# Design review: a minibinder against a bacterial DUF559 domain protein

Target, a bacterial DUF559 domain-containing protein: MRRLVRPSREEQLSQLRSQTPAGSFQRRLLDVLGEGGYRLPDAAGKLIEAPACAVDFFYAPNVCVFCEGPAQDQQMEAARDRELHMALVQRGYRVLVIRCDQDIRSQLAQYPEVFGLPEGR

Starting binder, 93 residues: ESLIEEIVRIARRRFPNLDPDDVFHLVVYPLDPRVPYRPEQAPTYPVDLRGRLVPPPPEPEFPDTDLLVRVYPGKRGSKYPDPNYVEVVIPRQ

Predicted complex (target, then binder):
């Protein structure tokens, strides 16, 4: 049964965390979002059907967030990823990439319309 | 047998050549004329071939309707599922 009342922030964070692998960058990014008071994703691991892809975090109505690292910089993977991202953009999605080898908060700060502003001390 | 296990069992017959550690991505739609068919709002569940969530979260809640489930096979951890899905219809329980 679907509830009409939206989950609390704590419930939403718990649900999202359960959908990220332990020790992953996705988990670390989610923990920064939660602890820093940013807007939480609406889903983790969401499948977009056209083009078919699994998105690390999704912000409704159309923002796809991918977590990437140096492995994705390999020439073949980078080309495949660029084609995927272009196809998503052509379908009306917005694509954001957050890199594990860069400071997370600095990257989040570039998109306050998506992630919000961090909670002050 | 859970509902996810039933869906996986049915879908496995349609994909005979999977590796044991492959996963299914389930995209679940209520078949209810009062609920809009909005793909961006359909919940998605990655599951292993035994029907266990990957990673294991709390059990999902499903609407009390017939369900249309699209099943996309994929490699564990890959963002690139097989786009050739199958559909599994689960009658209201």
């Amino acid at each position: 049964m679907r509830r009409l009342v939206r989950p609390s922030r704590e419930e939403q964070l718990s649900q999202l965390r359960s959908q990220t692998p332990a020790g992953s960058f996705q988990r670390r990014l989610l923990d920064v979002l939660g602890e820093g008071g940013y807007r939480l994703p609406d889903a983790a691991g969401k499948l977009i059907e056209a083009p078919a892809c699994a998105v690390d975090f999704f912000y409704a109505p159309n923002v796809c967030v991918f977590c990437e690292g140096p492995a994705q910089d390999q020439q073949m993977e980078a080309a495949r990823d660029r084609e995927l991202h272009m196809a998503l953009v052509q379908r009306g999605y917005r694509v954001l990439v957050i890199r594990c080898d860069q400071d997370i908060r600095s990257q989040l700060a570039q998109y306050p319309e998506v992630f919000g502003l961090p909670e002050g001390r | 047998e859970s509902l996810i296990e039933e869906i996986v069992r049915i879908a496995r017959r349609r994909f005979p050549n999977l590796d044991p550690d492959d996963v299914f991505h389930l995209v679940v739609y209520p078949l209810d004329p009062r609920v809009p068919y909005r793909p961006e709002q359909a919940p998605t569940y990655p599951v292993d071939l035994r029907g266990r969530l990957v990673p294991p979260p709390p059990e999902p809640e499903f609407p009390d309707t017939d369900l249309l489930v699209r099943v996309y096979p994929g490699k564990r951890g890959s963002k690139y599922p097989d786009p050739n899905y199958v559909e599994v219809v689960i009658p209201r329980q």

The site centers on the target's Lys46, Leu47 and Glu49 and continues through Ala52, Cys53 and Ala54. A target helix contributes Arg80, Asp81 and Leu84, while Gln19 and Thr20 offer a further patch. All structures and changes in binding here come from computer prediction, not from laboratory measurement. Each mutant is compared with the parent, the best design up to that point.

## Alanine in place of Tyr80

The binder's Tyr80, in a loop, lies against the target's Arg80 and Leu84, hydrogen-bonding to Asp81 and the helix backbone. The mutant bearing alanine is predicted to engage the target far less tightly than the parent does. No reliable complex emerges, probably because a methyl group replaces neither the ring's surface nor its hydroxyl.

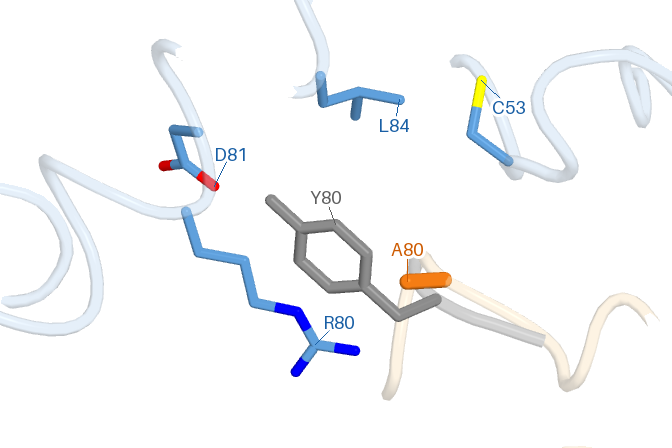
Alanine in place of Tyr80, overlaid on the parent's pose near Arg80, Asp81 and Leu84, with the old side chain gray, the new one orange and target residues blue. In every panel, a dashed line is a polar contact in that particular model; the discussion ignores those that don't recur across predictions.

## Glutamine in place of Tyr37

The binder's Tyr37 is a loop residue with no lasting target contact. Glutamine here raises predicted affinity, and the mutant becomes the parent. It makes no lasting contact either, and the binder's Val27 and Lys79 lose touch with the target's Glu49 and Glu68, respectively. The contacts do not explain the gain.

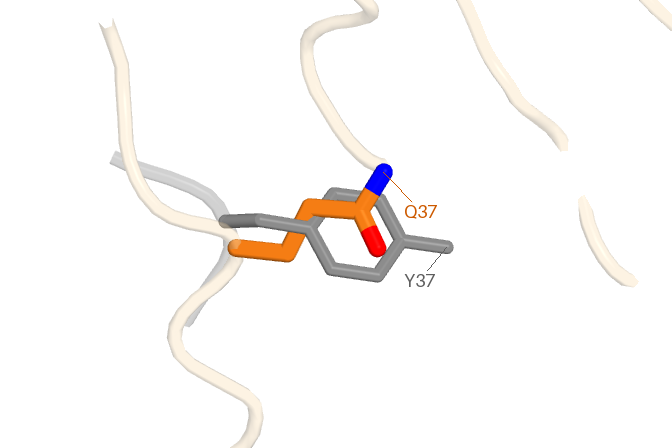
Glutamine in place of Tyr37, with no target residue close enough to draw.

## Valine in place of Lys79

The binder's loop residue Lys79 pairs its backbone with the target's Ala54, rests on Phe66 and forms a salt bridge with Asp81. With valine, modelled binding goes down. Only the backbone bond survives, suggesting that lysine's reach and charge both contribute.

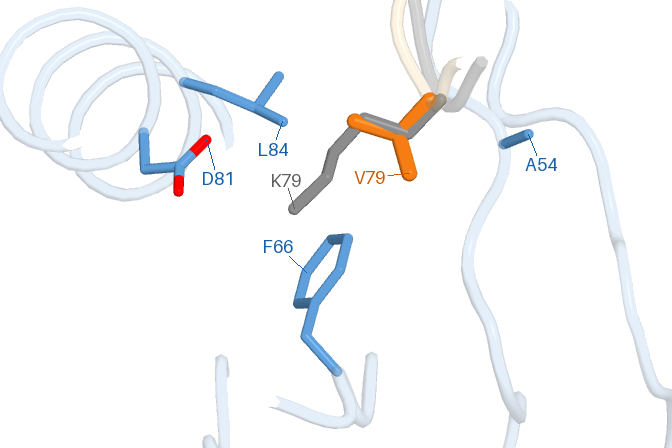
Valine in place of Lys79, beside the target's Ala54, Phe66, Asp81 and Leu84.

## Tryptophan in place of Tyr72

Tyr72, on the binder's third strand, covers the target's Leu47 and Glu49 and hydrogen-bonds to the latter. Predicted binding deteriorates with tryptophan. The larger ring keeps these contacts and adds Ala52, so its bulk may fit less comfortably despite touching more.

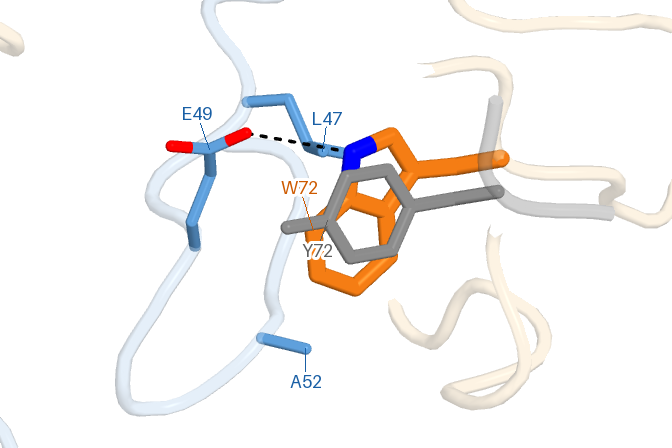
Tryptophan in place of Tyr72, beside the target's Leu47, Glu49 and Ala52.

## Valine in place of Ala42

The binder's Ala42, in a loop, hydrogen-bonds through its backbone to the target's Lys46. The valine mutant is expected to bind less tightly than the parent. That bond persists, and the Val27 and Lys79 contacts lost earlier return. The contacts give no reason for the decline, though a branched side chain might strain the loop.

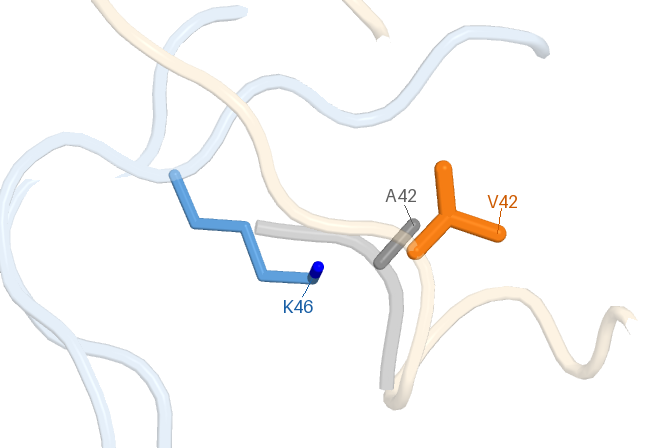
Valine in place of Ala42, beside the target's Lys46.

## Valine in place of Pro73

Pro73, on the binder's third strand, has no persistent target contact. Valine lowers computed affinity. It also stays off the target, while the binder's Tyr72 gains contact with Ala52 and its Lys79 with Ala54. Proline may help by holding the local backbone in shape.

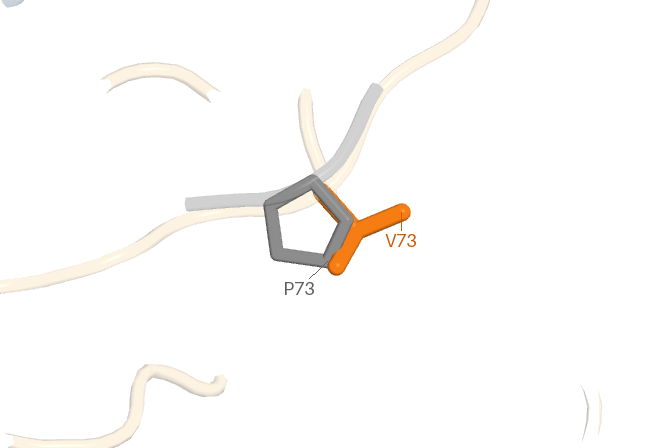
Valine in place of Pro73, with no target residue within drawing range.

## Phenylalanine in place of Tyr72

This substitution removes the binder hydroxyl that bonds to the target's Glu49, leaving the ring that lies over Leu47 and Glu49. Predicted binding goes up, and phenylalanine is carried forward. The ring keeps its packing, and the binder's Lys79 now reaches the target's Leu84. Together with the tryptophan result, this suggests that a compact aromatic ring matters more than the hydrogen bond.

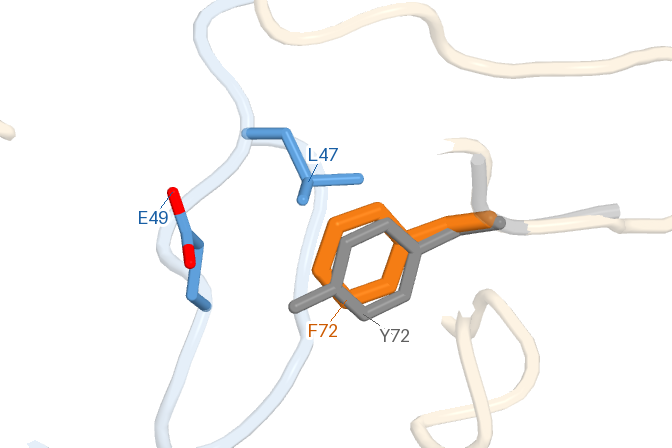
Phenylalanine in place of Tyr72, beside the target's Leu47 and Glu49.

## Alanine in place of Pro81

The binder's loop residue Pro81 nestles against the target's Leu47, Ala52 and Cys53. Modelled binding improves with alanine, giving a new parent. Ala81 touches only Ala52 but forms a backbone-to-backbone hydrogen bond with it, plausibly using the amide hydrogen that proline lacks. The binder's Phe72 and Pro83 also settle onto Ala52, and its Lys79 regains the salt bridge with Glu68.

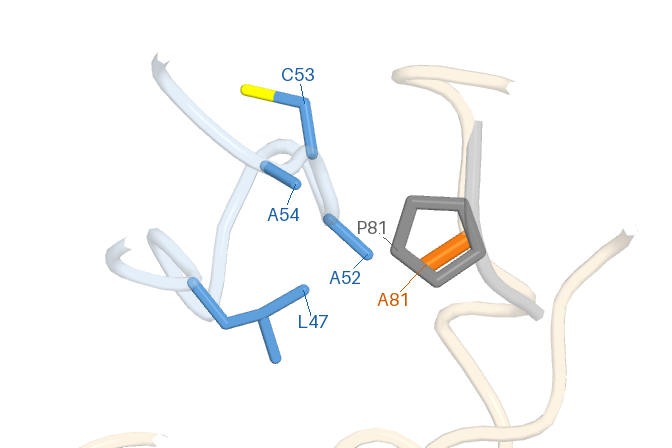
Alanine in place of Pro81, beside the target's Leu47, Ala52, Cys53 and Ala54.

## Glycine in place of Asn17

Asn17 sits in a binder loop without regular target contact. The glycine mutant is predicted to bind about as tightly as the parent, which is retained. Glycine likewise stays clear of the target, consistent with a position outside the interface.

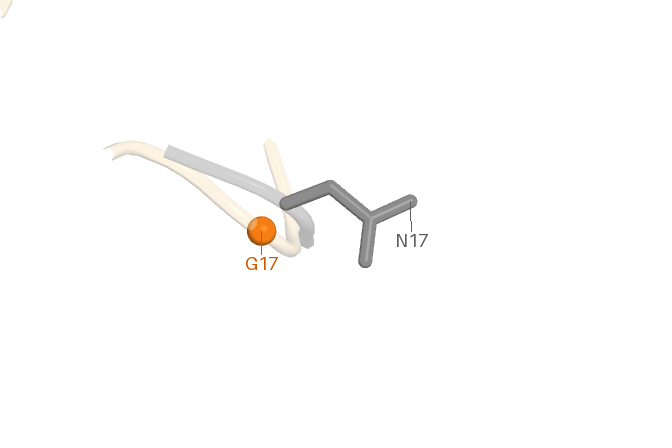
Glycine in place of Asn17, with no target residue near enough to show.

## Alanine in place of Pro55

The binder's Pro55, in a loop, leans on the target's Gln19. Alanine lowers predicted affinity. That contact remains, but the binder's Thr44 stops packing against Lys46 and its Lys79 loses Glu68. A more flexible loop may transmit small shifts across the interface.

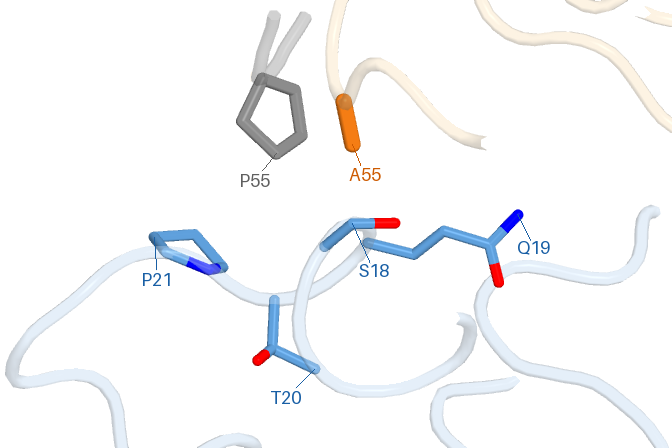
Alanine in place of Pro55, beside the target's Ser18, Gln19, Thr20 and Pro21.

## Aspartate in place of Glu40, glycine in place of Pro57, arginine in place of Pro91

All three lie in binder loops: Glu40 touches the target's Phe58, Pro57 touches Ser18, and Pro91 has no stable contact. With these substitutions computed binding goes up, and all three pass into the parent. Asp40 meets both Phe58 and Pro61, Gly57 and Arg91 have no lasting contact, and the binder's Lys79 loses Glu68. The shorter acid may fit better, but no substitution can be credited alone.

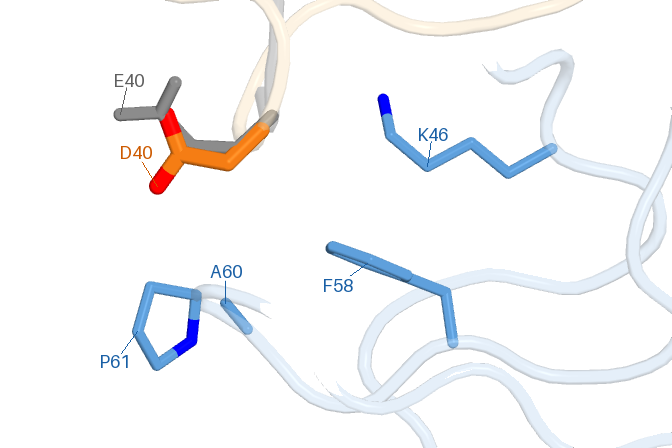
Aspartate in place of Glu40, beside the target's Lys46, Phe58, Ala60 and Pro61.

## Serine in place of Asp64, leucine in place of Phe72, leucine in place of Tyr80

The binder's loop residue Asp64 makes no consistent contact, Phe72 covers the target's Leu47, Glu49 and Ala52, and Tyr80 grips the target helix. Predicted binding deteriorates sharply, leaving no dependable pose. Losing both aromatic rings is the likely cause, though the individual effects cannot be separated.

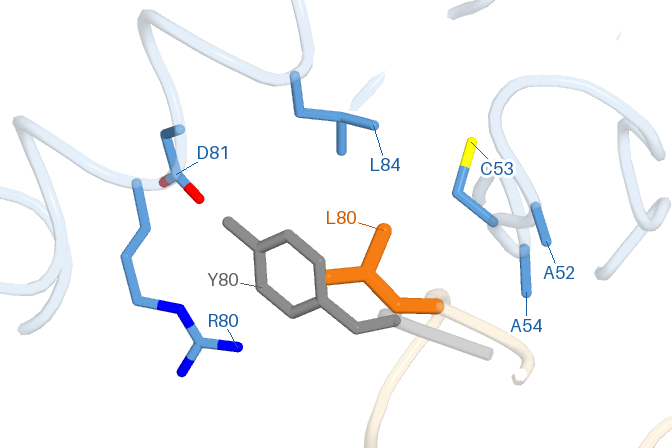
Leucine in place of Tyr80, overlaid on the parent's pose near the target's Ala52 to Ala54, Arg80, Asp81 and Leu84.

## Leucine in place of Gln41

The binder's loop residue Gln41 only grazes the target's Lys46. The leucine mutant is expected to bind about as well as the parent and is not adopted. Leucine is equally peripheral, so the change in polarity probably has little to act on.

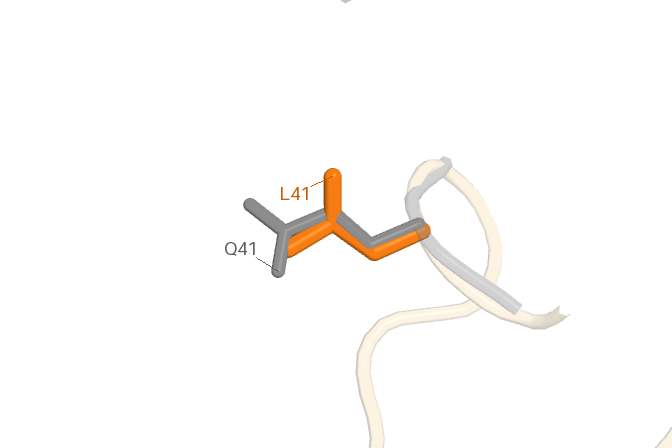
Leucine in place of Gln41, with no target residue close enough to appear.

## Glutamine in place of Phe72

The binder's Phe72 spans the target's Leu47, Glu49 and Ala52. Glutamine greatly lowers modelled affinity. It retains only Leu47, and the binder's Tyr29 and Pro83 lose their packing on Glu49 and Ala52, although Lys79 recovers Glu68. A flexible polar chain apparently cannot supply the flat surface this patch favors.

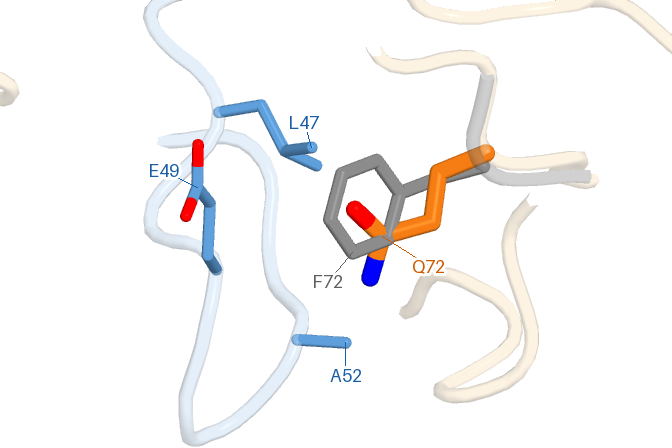
Glutamine in place of Phe72, beside the target's Leu47, Glu49 and Ala52.

## Lysine in place of Val27, histidine in place of Asp40, tryptophan in place of Pro63

Val27, on the binder's first strand, contacts the target's Leu47. In the binder's loops, Asp40 meets Phe58 and Pro61, and Pro63 brushes Arg2. With all three replaced, predicted binding goes down.

Lys27 gains a salt bridge with the target's Glu49 and a bond to the Leu47 backbone, but approaches the like-charged Lys46. His40 merely skims Lys46, and Trp63 makes no lasting contact. The binder's Pro39 and Ala42 lose their backbone bonds to Lys46, and Tyr29 its packing on Glu49. Repulsion or a displaced loop could be responsible; this mutant cannot distinguish them.

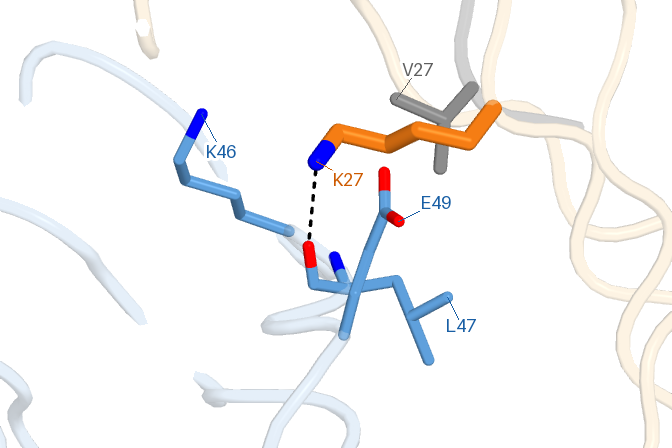
Lysine in place of Val27, beside the target's Lys46, Leu47 and Glu49.

## Tyrosine in place of Arg70

Arg70, on the binder's third strand, forms a salt bridge with the target's Glu49. Computed binding deteriorates severely with tyrosine, and the binder finds no convincing placement. The charge pair is probably an anchor that a neutral ring cannot replace.

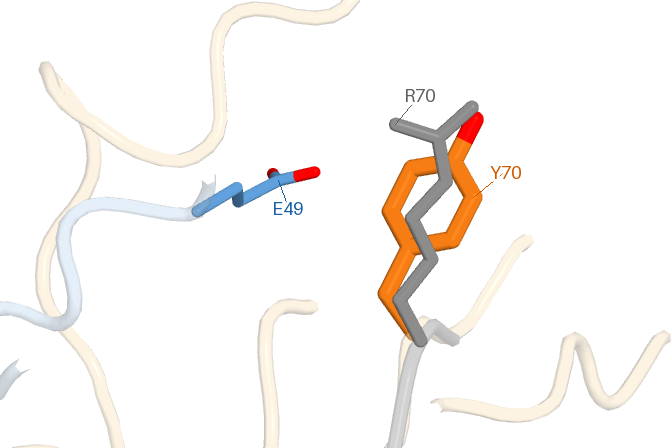
Tyrosine in place of Arg70, overlaid on the parent's pose near the target's Glu49.

## Tyrosine in place of Val35

The binder's Val35, in a loop, has no sustained target contact. The tyrosine mutant is predicted to bind about as tightly as the parent, which stays. The ring finds no lasting partner, so its extra surface seems to go unused.

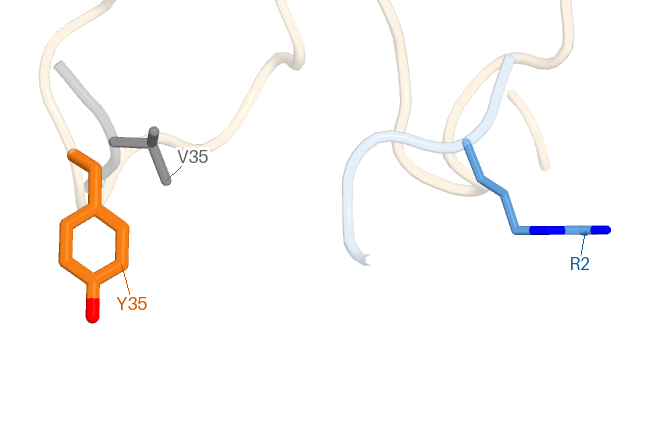
Tyrosine in place of Val35, with the target's Arg2 nearby.

## Tryptophan in place of Lys79

The binder's Lys79 now lies along the target's Phe66 and Leu84, keeping its bonds to Ala54 and Asp81. Tryptophan sharply lowers predicted affinity, with no trustworthy complex. Like valine it removes the charge, and its bulk may also crowd a space suited to a slender chain.

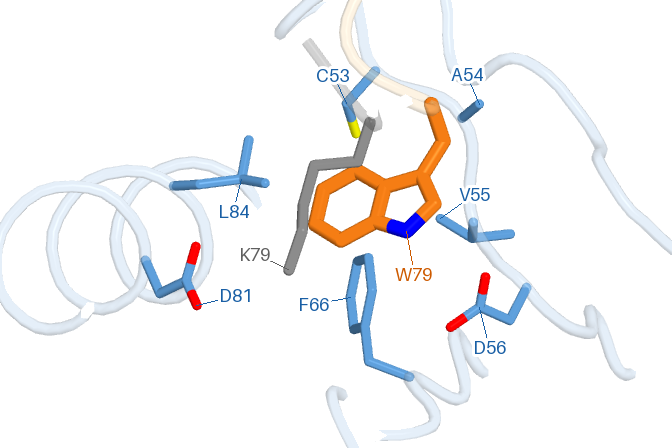
Tryptophan in place of Lys79, overlaid on the parent's pose near the target's Cys53 to Asp56, Phe66, Asp81 and Leu84.

## Phenylalanine in place of Ala81

The binder's Ala81 sits against the target's Ala52, their backbones hydrogen-bonded. With phenylalanine, modelled binding falls steeply and no credible pose remains. The ring is probably too large to let the backbones approach.

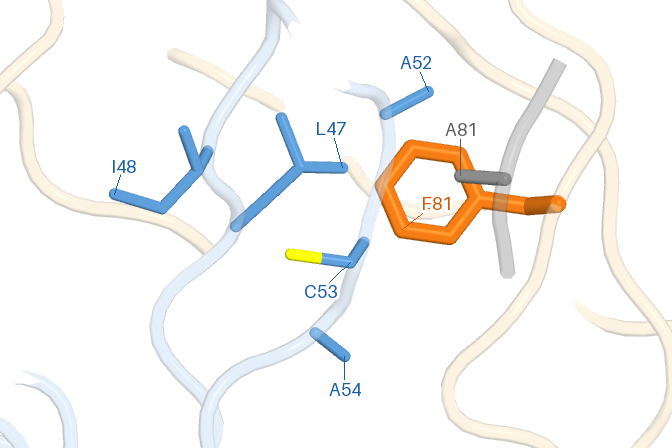
Phenylalanine in place of Ala81, beside the target's Leu47, Ile48 and Ala52 to Ala54.

## The resulting design

The best design carries Gln37, Asp40, Gly57, Phe72, Ala81 and Arg91. It is predicted to bind far better than the starting binder, with a well-defined modelled interface.

Final sequence: ESLIEEIVRIARRRFPNLDPDDVFHLVVYPLDPRVPQRPDQAPTYPVDLRGRLVPPGPEPEFPDTDLLVRVFPGKRGSKYADPNYVEVVIRRQ

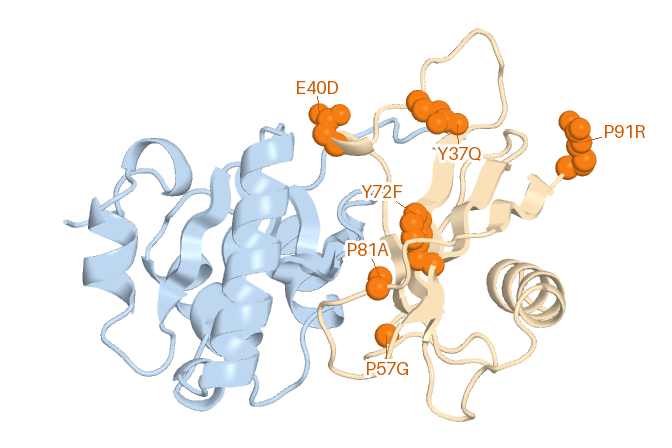
The final complex, with the target pale blue, the binder pale orange and side chains that differ from the start as orange spheres.

## What this target wants

Around the target's Leu47 and Glu49, the predictions favor a positive binder Arg70 and a compact aromatic at position 72, where phenylalanine beats tyrosine, tryptophan and glutamine. The binder's His25, Val27, Tyr29 and Thr44 complete this patch, though none is tested alone.

The binder's loop at positions 79 to 81 carries the other main contacts. The models prefer a slender, positive lysine at 79 to reach the target's Asp81, tyrosine at 80 against the helix, and a small residue at 81 whose backbone can bond to Ala52.

The predictions also favor keeping the binder's Ala42, Pro55 and Pro73, whereas positions 17, 35 and 41 tolerate the substitutions tried. They argue against bulky rings at 79 and 81, removing the charge at 70, and giving up the aromatics at 72 and 80. Added contacts alone are a poor guide, since several mutants gain them and still lose predicted affinity.